Scientist: The target is the small ribosomal subunit protein uS10 from a Chloroflexota bacterium, possibly just one domain of it, and the binder is a nanobody.

Target sequence: MPRRSKSRAPIVQPTRRLQIVLRSVDHRVVDQACLRLTQVAERAGGVVEGPYPLPSAPSSHEGMRTHVRRLDLVDPGAELLGMLRGFDLPSGVEIELAG

Starting nanobody: QVQLVESGGGSVQPGGSLRLSCVVSGYTSSLGSMGWFRQVPGKGLEWVSGIILEYDLTYYADSVKGRFTISQDNAKNTVYLQMNSLKPEDTAMYYCAANRRQIILTTDYDYWGKGTQVTVSS

Predicted starting complex, target first:
């Protein structure tokens, strides 16, 4: 007869979030990159939150601003991470992964 | 403390291939990304390719897409640049660079190698 214990919680692994930050001096390029990355991630069955606009970063003295967007991939699996390997990063977009 | 040493440069005819290697020593577990840059004398540095090491995510400048491939061998602490279909305009000093952050930038890396020369001429 199986015993049930309500006081014993299952061992829960922390939910991993992979933060992807995209930067460009051209807001149209960075927004298109976010859209494309979101589409790729959802096609791989991933959960995506964002894009979240972040404060513009100071750029060179030439008066250009760097537009910054964040996407959060929630608990990405191997299939999603594999799809990111094939993602074409547009020219003029810098990418950073934070987790 | 982190050191990057490039090798594999040389002379080749147009259409030829070369593979560059960048061997990393020191505190290699602290690196998040690596990349390749090139410089023609009298011109600025040009970003060529980058890799985010943890996820094996690779990126390329438009001028080299489809011809160059960046890869890694973690067991050897080495990053490679396979260069195929070489053109005279690929002639440059090639530098390996690394950053502690998982970031692909066109400038401002934490560590740099001394470079290896690639010459493409008929």
């Amino acid at each position: 007869m199986p015993r049930r214990s309500k006081s014993r919680a299952p061992i829960v692994q922390p939910t991993r979030r992979l933060q992807i930050v995209l930067r460009s001096v051209d807001h149209r390029v960075v927004d298109q990159a976010c859209l494309r990355l979101t589409q790729v991630a959802e096609r791989a069955g991933g959960v995506v939150e964002g894009p979240y606009p972040l404060p513009s970063a100071p750029s060179s003295h030439e008066g250009m601003r760097t537009h910054v967007r964040r996407l959060d991939l929630v608990d990405p699996g191997a299939e999603l991470l594999g799809m990111l390997r094939g993602f074409d990063l547009p020219s003029g977009v810098e990418i950073e992964l934070a987790g | 403390q982190v050191q990057l040493v490039e090798s594999g440069g040389g002379s080749v005819q147009p259409g030829g291939s070369l593979r560059l290697s960048c061997v990393v020593s020191g505190y290699t577990s602290s690196l998040g990304s690596m990349g390749w840059f090139r410089q023609v004398p009298g011109k600025g540095l040009e970003w060529v390719s980058g890799i985010i090491l943890e996820y094996d995510l690779t990126y390329y400048a438009d001028s080299v897409k489809g011809r160059f491939t960046i890869s890694q061998d973690n067991a050897k602490n080495t990053v490679y640049l396979q260069m195929n279909s070489l053109k005279p305009e690929d002639t440059a000093m090639y530098y390996c660079a690394a950053n502690r952050r998982q970031i692909i930038l066109t400038t401002d890396y934490d560590y740099w190698g001394k470079g290896t020369q690639v010459t493409v001429s008929s």

What is the site like?

Colleague: Numbering each chain sequentially, the site centres on the target's strand from Glu94 to Ala98, which the binder's CDR3 pairs with. Beside it, CDR2 covers a hydrophobic patch including target Leu18, Leu81, Leu84 and Leu97, bordered by Arg16 and Arg85. All structures and binding effects here are computed estimates, untested by experiment.

Scientist: Take the binder mutations Ile52→Asp and Arg101→Lys together. Ile52 rests against target Leu97, while Arg101 forms a salt bridge with target Glu96, close to the like charge of Arg23. What happens?

Colleague: The pair is predicted to be severely damaging, and no reliable pose emerges. Placing a carboxylate against leucine is probably costly, and lysine has less reach than arginine, but their effects can't be separated.

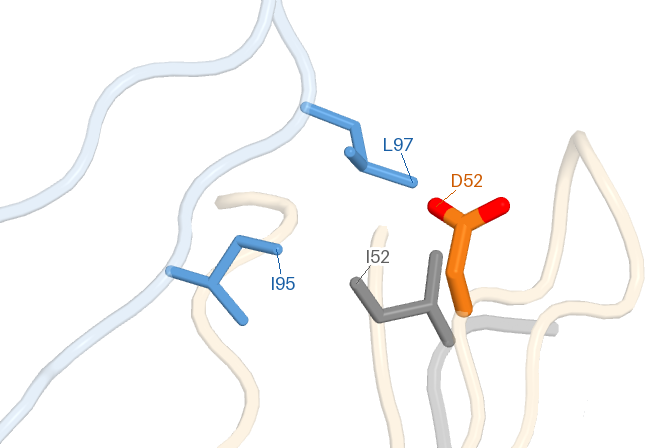
Binder Ile52→Asp near target Ile95 and Leu97, with the old side chain gray, the new one orange and target residues blue. The close-ups each come from a single predicted structure, whose polar contacts are dashed; some don't hold up in repeat predictions, and the text doesn't count them.

Scientist: What about Ile52→Gln with Leu57→Met? Besides Ile52's contact with Leu97, that affects Leu57's packing on target Leu84 and Arg85.

Colleague: This variant scores far below the baseline, still the starting design, and its placement is uncertain. A polar amide may suit the hydrophobic patch poorly, though either mutation could be responsible.

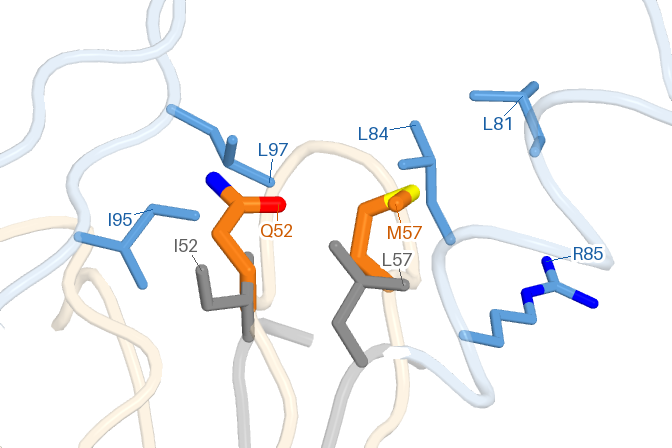
Ile52→Gln and Leu57→Met with target Leu81, Leu84, Arg85, Ile95 and Leu97.

Scientist: And Arg101→Val alone, at the salt bridge to target Glu96?

Colleague: It is expected to reduce affinity. Valine makes no consistent contact with the target, and binder Asp62 also loses its hydrogen bond to target Ser91. The bridge seems worth having despite the nearby Arg23.

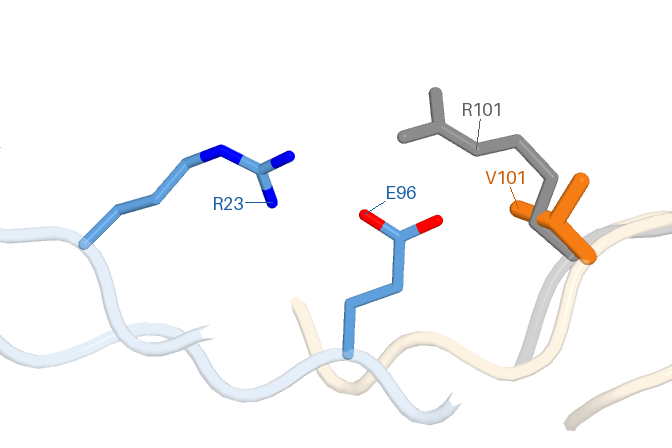
Arg101→Val beside target Arg23 and Glu96.

Scientist: Binder Tyr55 lies against target Leu18, Leu81 and Leu97 and hydrogen-bonds to Arg16. Suppose Tyr55→Arg comes with Leu57→Tyr, next to Leu84 and Arg85.

Colleague: That is predicted to impair binding greatly, leaving no trustworthy pose. It would bring positive charge among leucines and near Arg16, while adding a bulky ring next door. Either could be unfavorable.

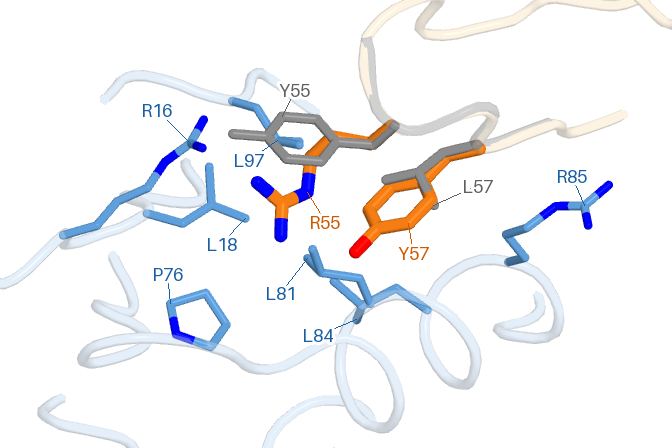
Tyr55→Arg and Leu57→Tyr laid onto the earlier design's pose, with target Arg16, Leu18, Leu81, Leu84, Arg85 and Leu97.

Scientist: In CDR3, Gln102 packs against target Leu97, and their backbones share a hydrogen bond. How does Gln102→Val fare?

Colleague: It is predicted to bind much worse, with no dependable arrangement of the complex. Valine usually suits strands and could make the same backbone bond, so the cause is unclear. Perhaps glutamine's length or polar tip matters.

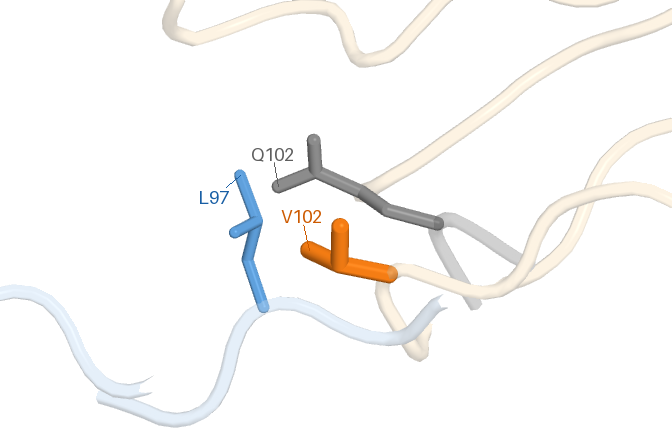
Gln102→Val next to target Leu97.

Scientist: Back at the arginine paired with target Glu96, what does Arg101→Asn do?

Colleague: It scores far below the baseline, and the binder can't be placed with confidence. Asparagine is short and neutral, so polarity alone apparently doesn't replace a long, charged side chain.

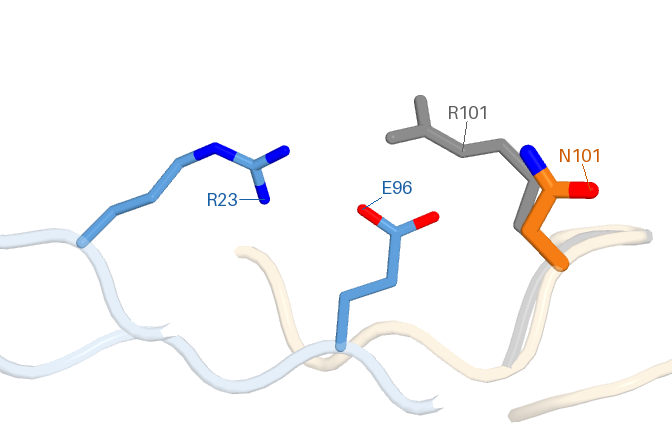
Arg101→Asn with target Arg23 and Glu96.

Scientist: Consider Tyr55→Asp, where the ring covers three target leucines and bonds to Arg16.

Colleague: It is expected to reduce affinity sharply, and the pose is unresolved. Aspartate might in principle attract Arg16, but it probably leaves the leucines uncovered and sets a charge among them.

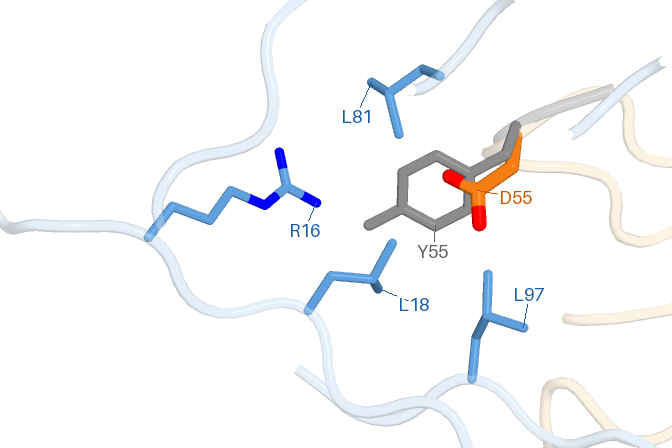
Tyr55→Asp laid onto the earlier design's pose, with target Arg16, Leu18, Leu81 and Leu97.

Scientist: How about Leu57→Tyr by itself, where leucine meets target Leu84 and Arg85?

Colleague: It is predicted to be highly damaging, again without a credible pose. The rigid ring may not fit against the target's helix. This mutation alone could account for the earlier result with Tyr55→Arg, which leaves that arginine's own effect unknown.

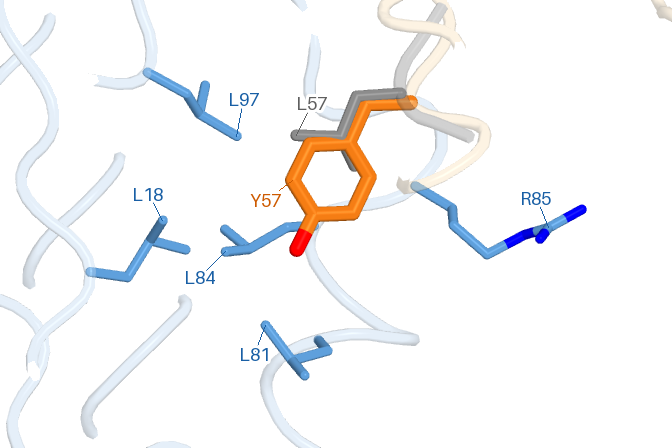
Leu57→Tyr among target Leu18, Leu81, Leu84, Arg85 and Leu97.

Scientist: Next is Ile52→Thr with Leu105→Gly. Ile52 touches target Leu97, and Leu105 leans on target Glu94.

Colleague: The combination is predicted to be tolerated, about level with the baseline, and isn't kept. Thr52 still meets Leu97, while Gly105 only grazes target Leu89, Val93 and Glu94. Binder Thr106 now packs on Glu94, perhaps compensating for the leucine, and the Asp62 bond to Ser91 is lost.

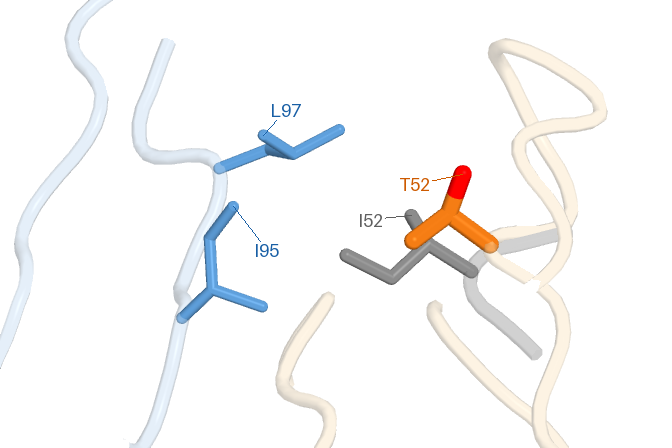
Ile52→Thr, one of the variant's two mutations, with target Ile95 and Leu97.

Scientist: Then what about Ile52→Thr alone, at that same contact with Leu97?

Colleague: It is predicted to bind far worse. Threonine still packs on Leu97, so the contacts don't explain the drop. Since the variants differ only at position 105, glycine there seems to offset the cost of this smaller, more polar residue.

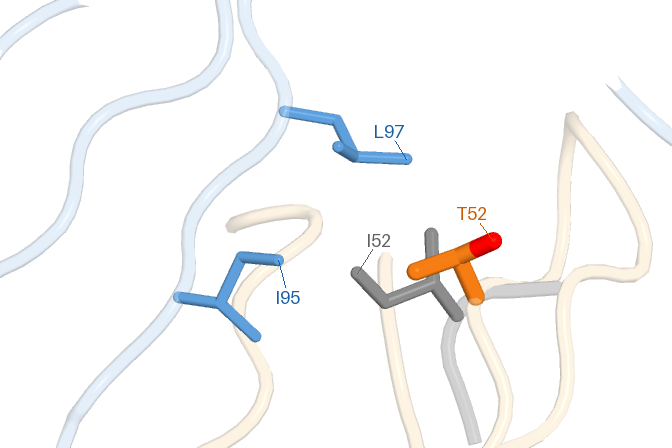
Ile52→Thr as a single mutation, near target Ile95 and Leu97.

Scientist: Binder Tyr59 sits on target Leu89 and Ile95. What if Tyr59→Leu is combined with Arg101→Tyr, at the Glu96 salt bridge?

Colleague: Together they are predicted to impair binding. Leu59 retains both hydrophobic partners, but Tyr101 has no lasting target contact, and binder Leu57 slips off Arg85. Losing the bridge is a plausible cause, though neither mutation is isolated.

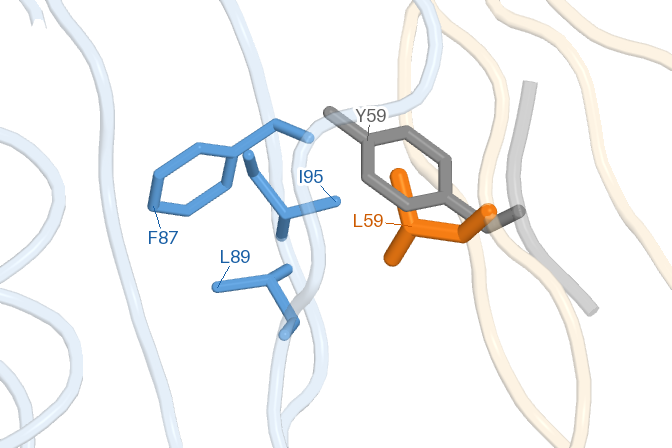
Tyr59→Leu, one of the paired mutations, with target Phe87, Leu89 and Ile95.

Scientist: And Leu57→Met on its own, against target Leu84 and Arg85?

Colleague: It scores about the same as the baseline, which stays. Methionine keeps both contacts and also reaches Leu97, so a flexible hydrophobic chain seems to fit where tyrosine doesn't. That points to Ile52→Gln as the likelier problem in their earlier pairing.

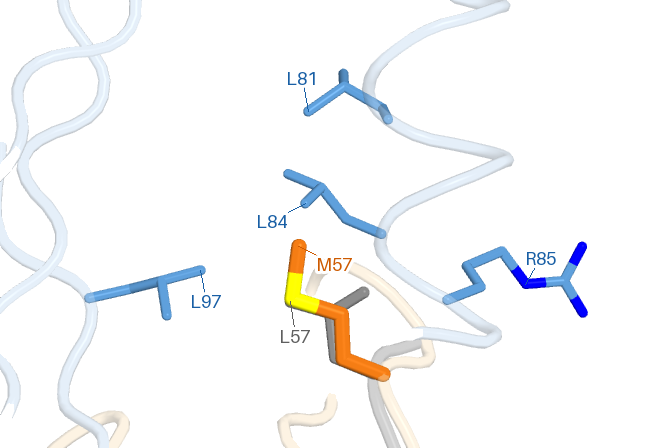
Leu57→Met with target Leu81, Leu84, Arg85 and Leu97.

Scientist: Now Glu54→Arg with Asn99→Ser. Binder Glu54 has a salt bridge to target Arg16, and binder Asn99 has no regular contact with the target.

Colleague: This pair is expected to enhance affinity, and it becomes the baseline. Arg54 gives up the bridge and hydrogen-bonds to the backbone of Gly99, the last residue of the target sequence. Binder Tyr55 now bonds to that backbone too, and Gln102 gains a bond to the backbone of Leu97. Better anchoring of the strand's end may explain the gain. Ser99 still has no steady contact but could influence the loop's shape, so the credit stays with the pair.

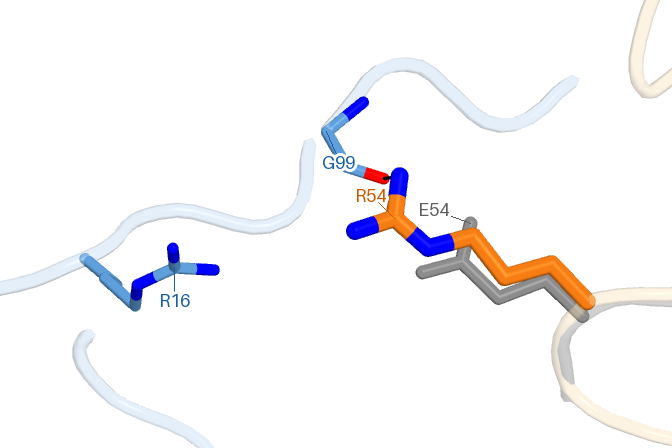
Glu54→Arg, one of the two mutations, with target Arg16 and Gly99.

Scientist: On that baseline, binder Asp56 holds target Arg85 through a salt bridge and a backbone hydrogen bond. What does Asp56→Glu do?

Colleague: It is predicted to be tolerated, with no real gain, so aspartate stays. Glutamate makes only slight contact with Arg85 despite having the same charge, which suggests these bonds contribute little overall.

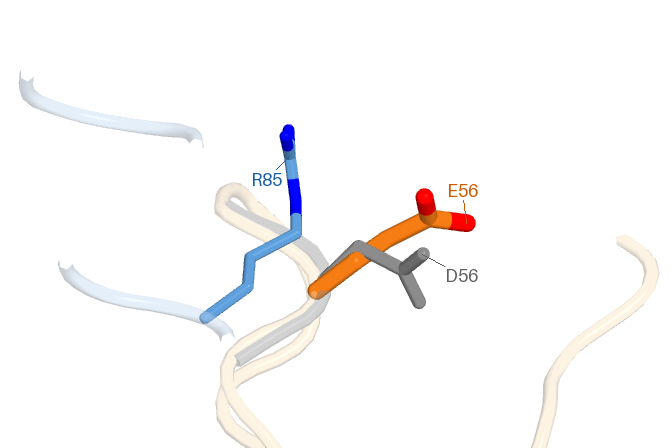
Asp56→Glu beside target Arg85.

Scientist: What about Arg101→Phe, facing target Glu96 and Arg23?

Colleague: It is predicted to be strongly damaging. The ring merely brushes Glu96 and can't pair with its charge. Every neutral replacement at this position appears in a variant scoring below its baseline, consistent with a useful salt bridge.

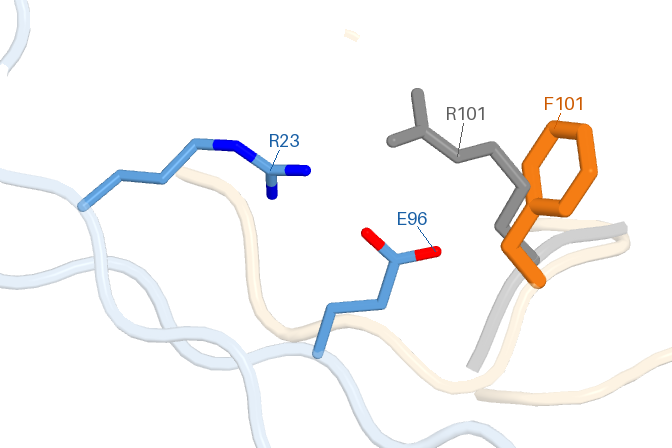
Arg101→Phe near target Arg23 and Glu96.

Scientist: Take Tyr55→Leu with Ile103→Arg. Tyr55 now covers target Leu18, Leu81 and Leu97 and bonds to Gly99, while Ile103 lies against Glu96.

Colleague: The variant scores far below the baseline. Leu55 keeps Leu18 and Leu97 but loses Leu81 and the Gly99 bond, and binder Gln102 loses a bond to Leu97's backbone. Arg103 packs on Glu96 and gains a salt bridge to Glu94, but also presses against the positive Arg23. Lost coverage and charge repulsion could each outweigh the new bridge.

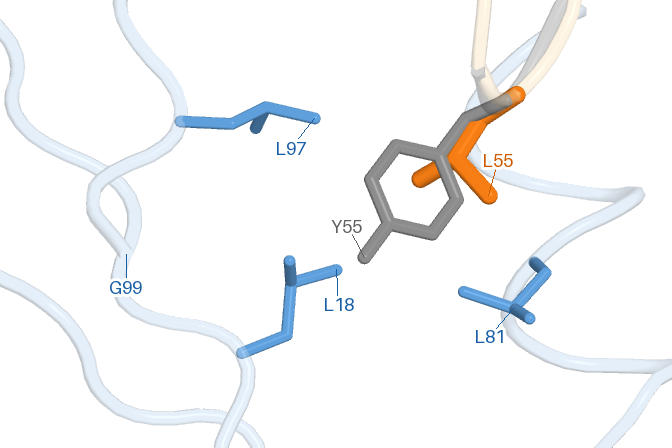
Tyr55→Leu, one of the paired mutations, with target Leu18, Leu81, Leu97 and Gly99.

Scientist: In this baseline, binder Leu105 hardly reaches target Glu94. How does Leu105→Gly fare alone?

Colleague: It is predicted to be advantageous and is carried into a new baseline. Glycine only skims target Val93 and Glu94, but binder Thr106 settles on Glu94 and Gln102 gains a hydrogen bond to Gly99's backbone, while Ile52 leaves Leu97. Removing a little-used side chain may let CDR3 sit better along the strand, which would also fit its offsetting of Ile52→Thr.

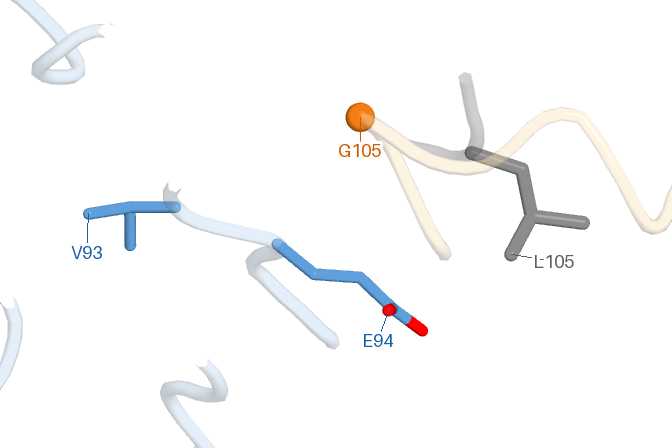
Leu105→Gly with target Val93 and Glu94.

Scientist: And Asp56→Ser, at the salt bridge and backbone bond to target Arg85?

Colleague: It is expected to leave affinity about unchanged and isn't adopted. Serine has only a glancing contact with Arg85. As with glutamate, losing the bridge costs little, perhaps because water competes well for such charges.

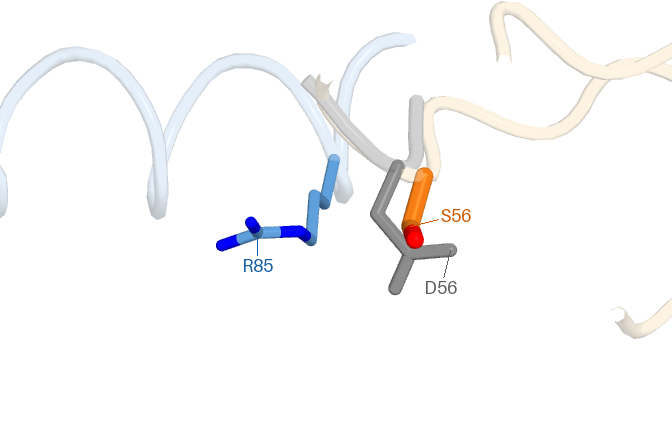
Asp56→Ser next to target Arg85.

Scientist: Binder Ile104 packs on target Ile95, and their backbones are hydrogen-bonded. What happens with Ile104→Arg?

Colleague: It is predicted to bind much worse. Arginine keeps the backbone pairing, touches target Leu89 and bonds to the backbones of Leu84 and Phe87, and binder Ile52 returns to Leu97. However, Ile95 loses its packing with both this residue and binder Tyr59, and Thr106 leaves Glu94. The new bonds probably can't repay disrupting a hydrophobic cluster with a charge.

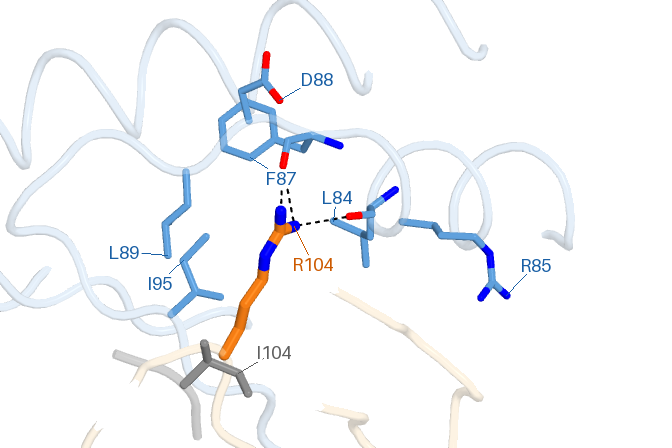
Ile104→Arg among target Leu84, Arg85, Phe87, Asp88, Leu89 and Ile95.

Scientist: Which design comes out best overall?

Colleague: The one carrying Glu54→Arg, Asn99→Ser and Leu105→Gly. It is predicted to bind far better than the starting nanobody, with a confidently modelled interface.

Final nanobody: QVQLVESGGGSVQPGGSLRLSCVVSGYTSSLGSMGWFRQVPGKGLEWVSGIILRYDLTYYADSVKGRFTISQDNAKNTVYLQMNSLKPEDTAMYYCAASRRQIIGTTDYDYWGKGTQVTVSS

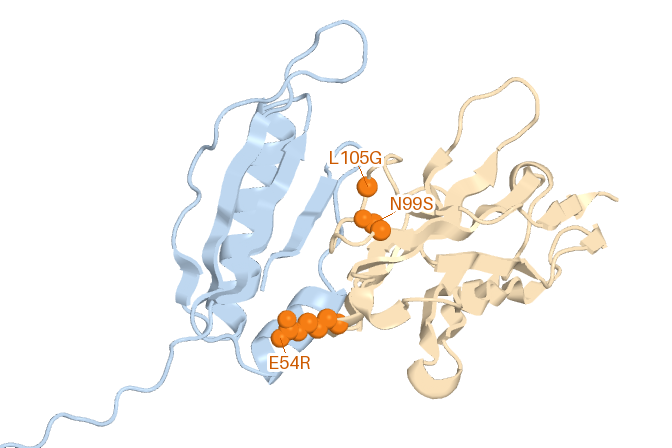
The whole final complex, with the target pale blue, the binder pale orange and side chains that differ from the start as orange spheres.

Scientist: So what does this target want from a binder?

Colleague: The predictions favor CDR3 pairing with the target's strand, with binder Gln102 at Leu97 and hydrophobic Ile104 at Ile95. They favor Arg101 opposite Glu96, and glycine at 105, where Thr106 takes over the contact with Glu94. In CDR2, they favor Tyr55 across the leucine patch and a nonaromatic hydrophobic residue at 57, either leucine or methionine. Arg54, assessed only together with Ser99, joins Tyr55 and Gln102 in holding the backbone of target Gly99. Tyr59 covers Leu89 and Ile95, though its importance isn't isolated, and position 56 accepts aspartate, glutamate or serine.

The predictions disfavor aspartate at 55, arginine at 104, tyrosine at 57, valine at 102 and neutral residues at 101. Polar replacements for Ile52 look risky, with threonine tolerated only alongside Gly105. Overall, they favor preserving hydrophobic packing and bonds to the target's backbone over trading them for a new salt bridge.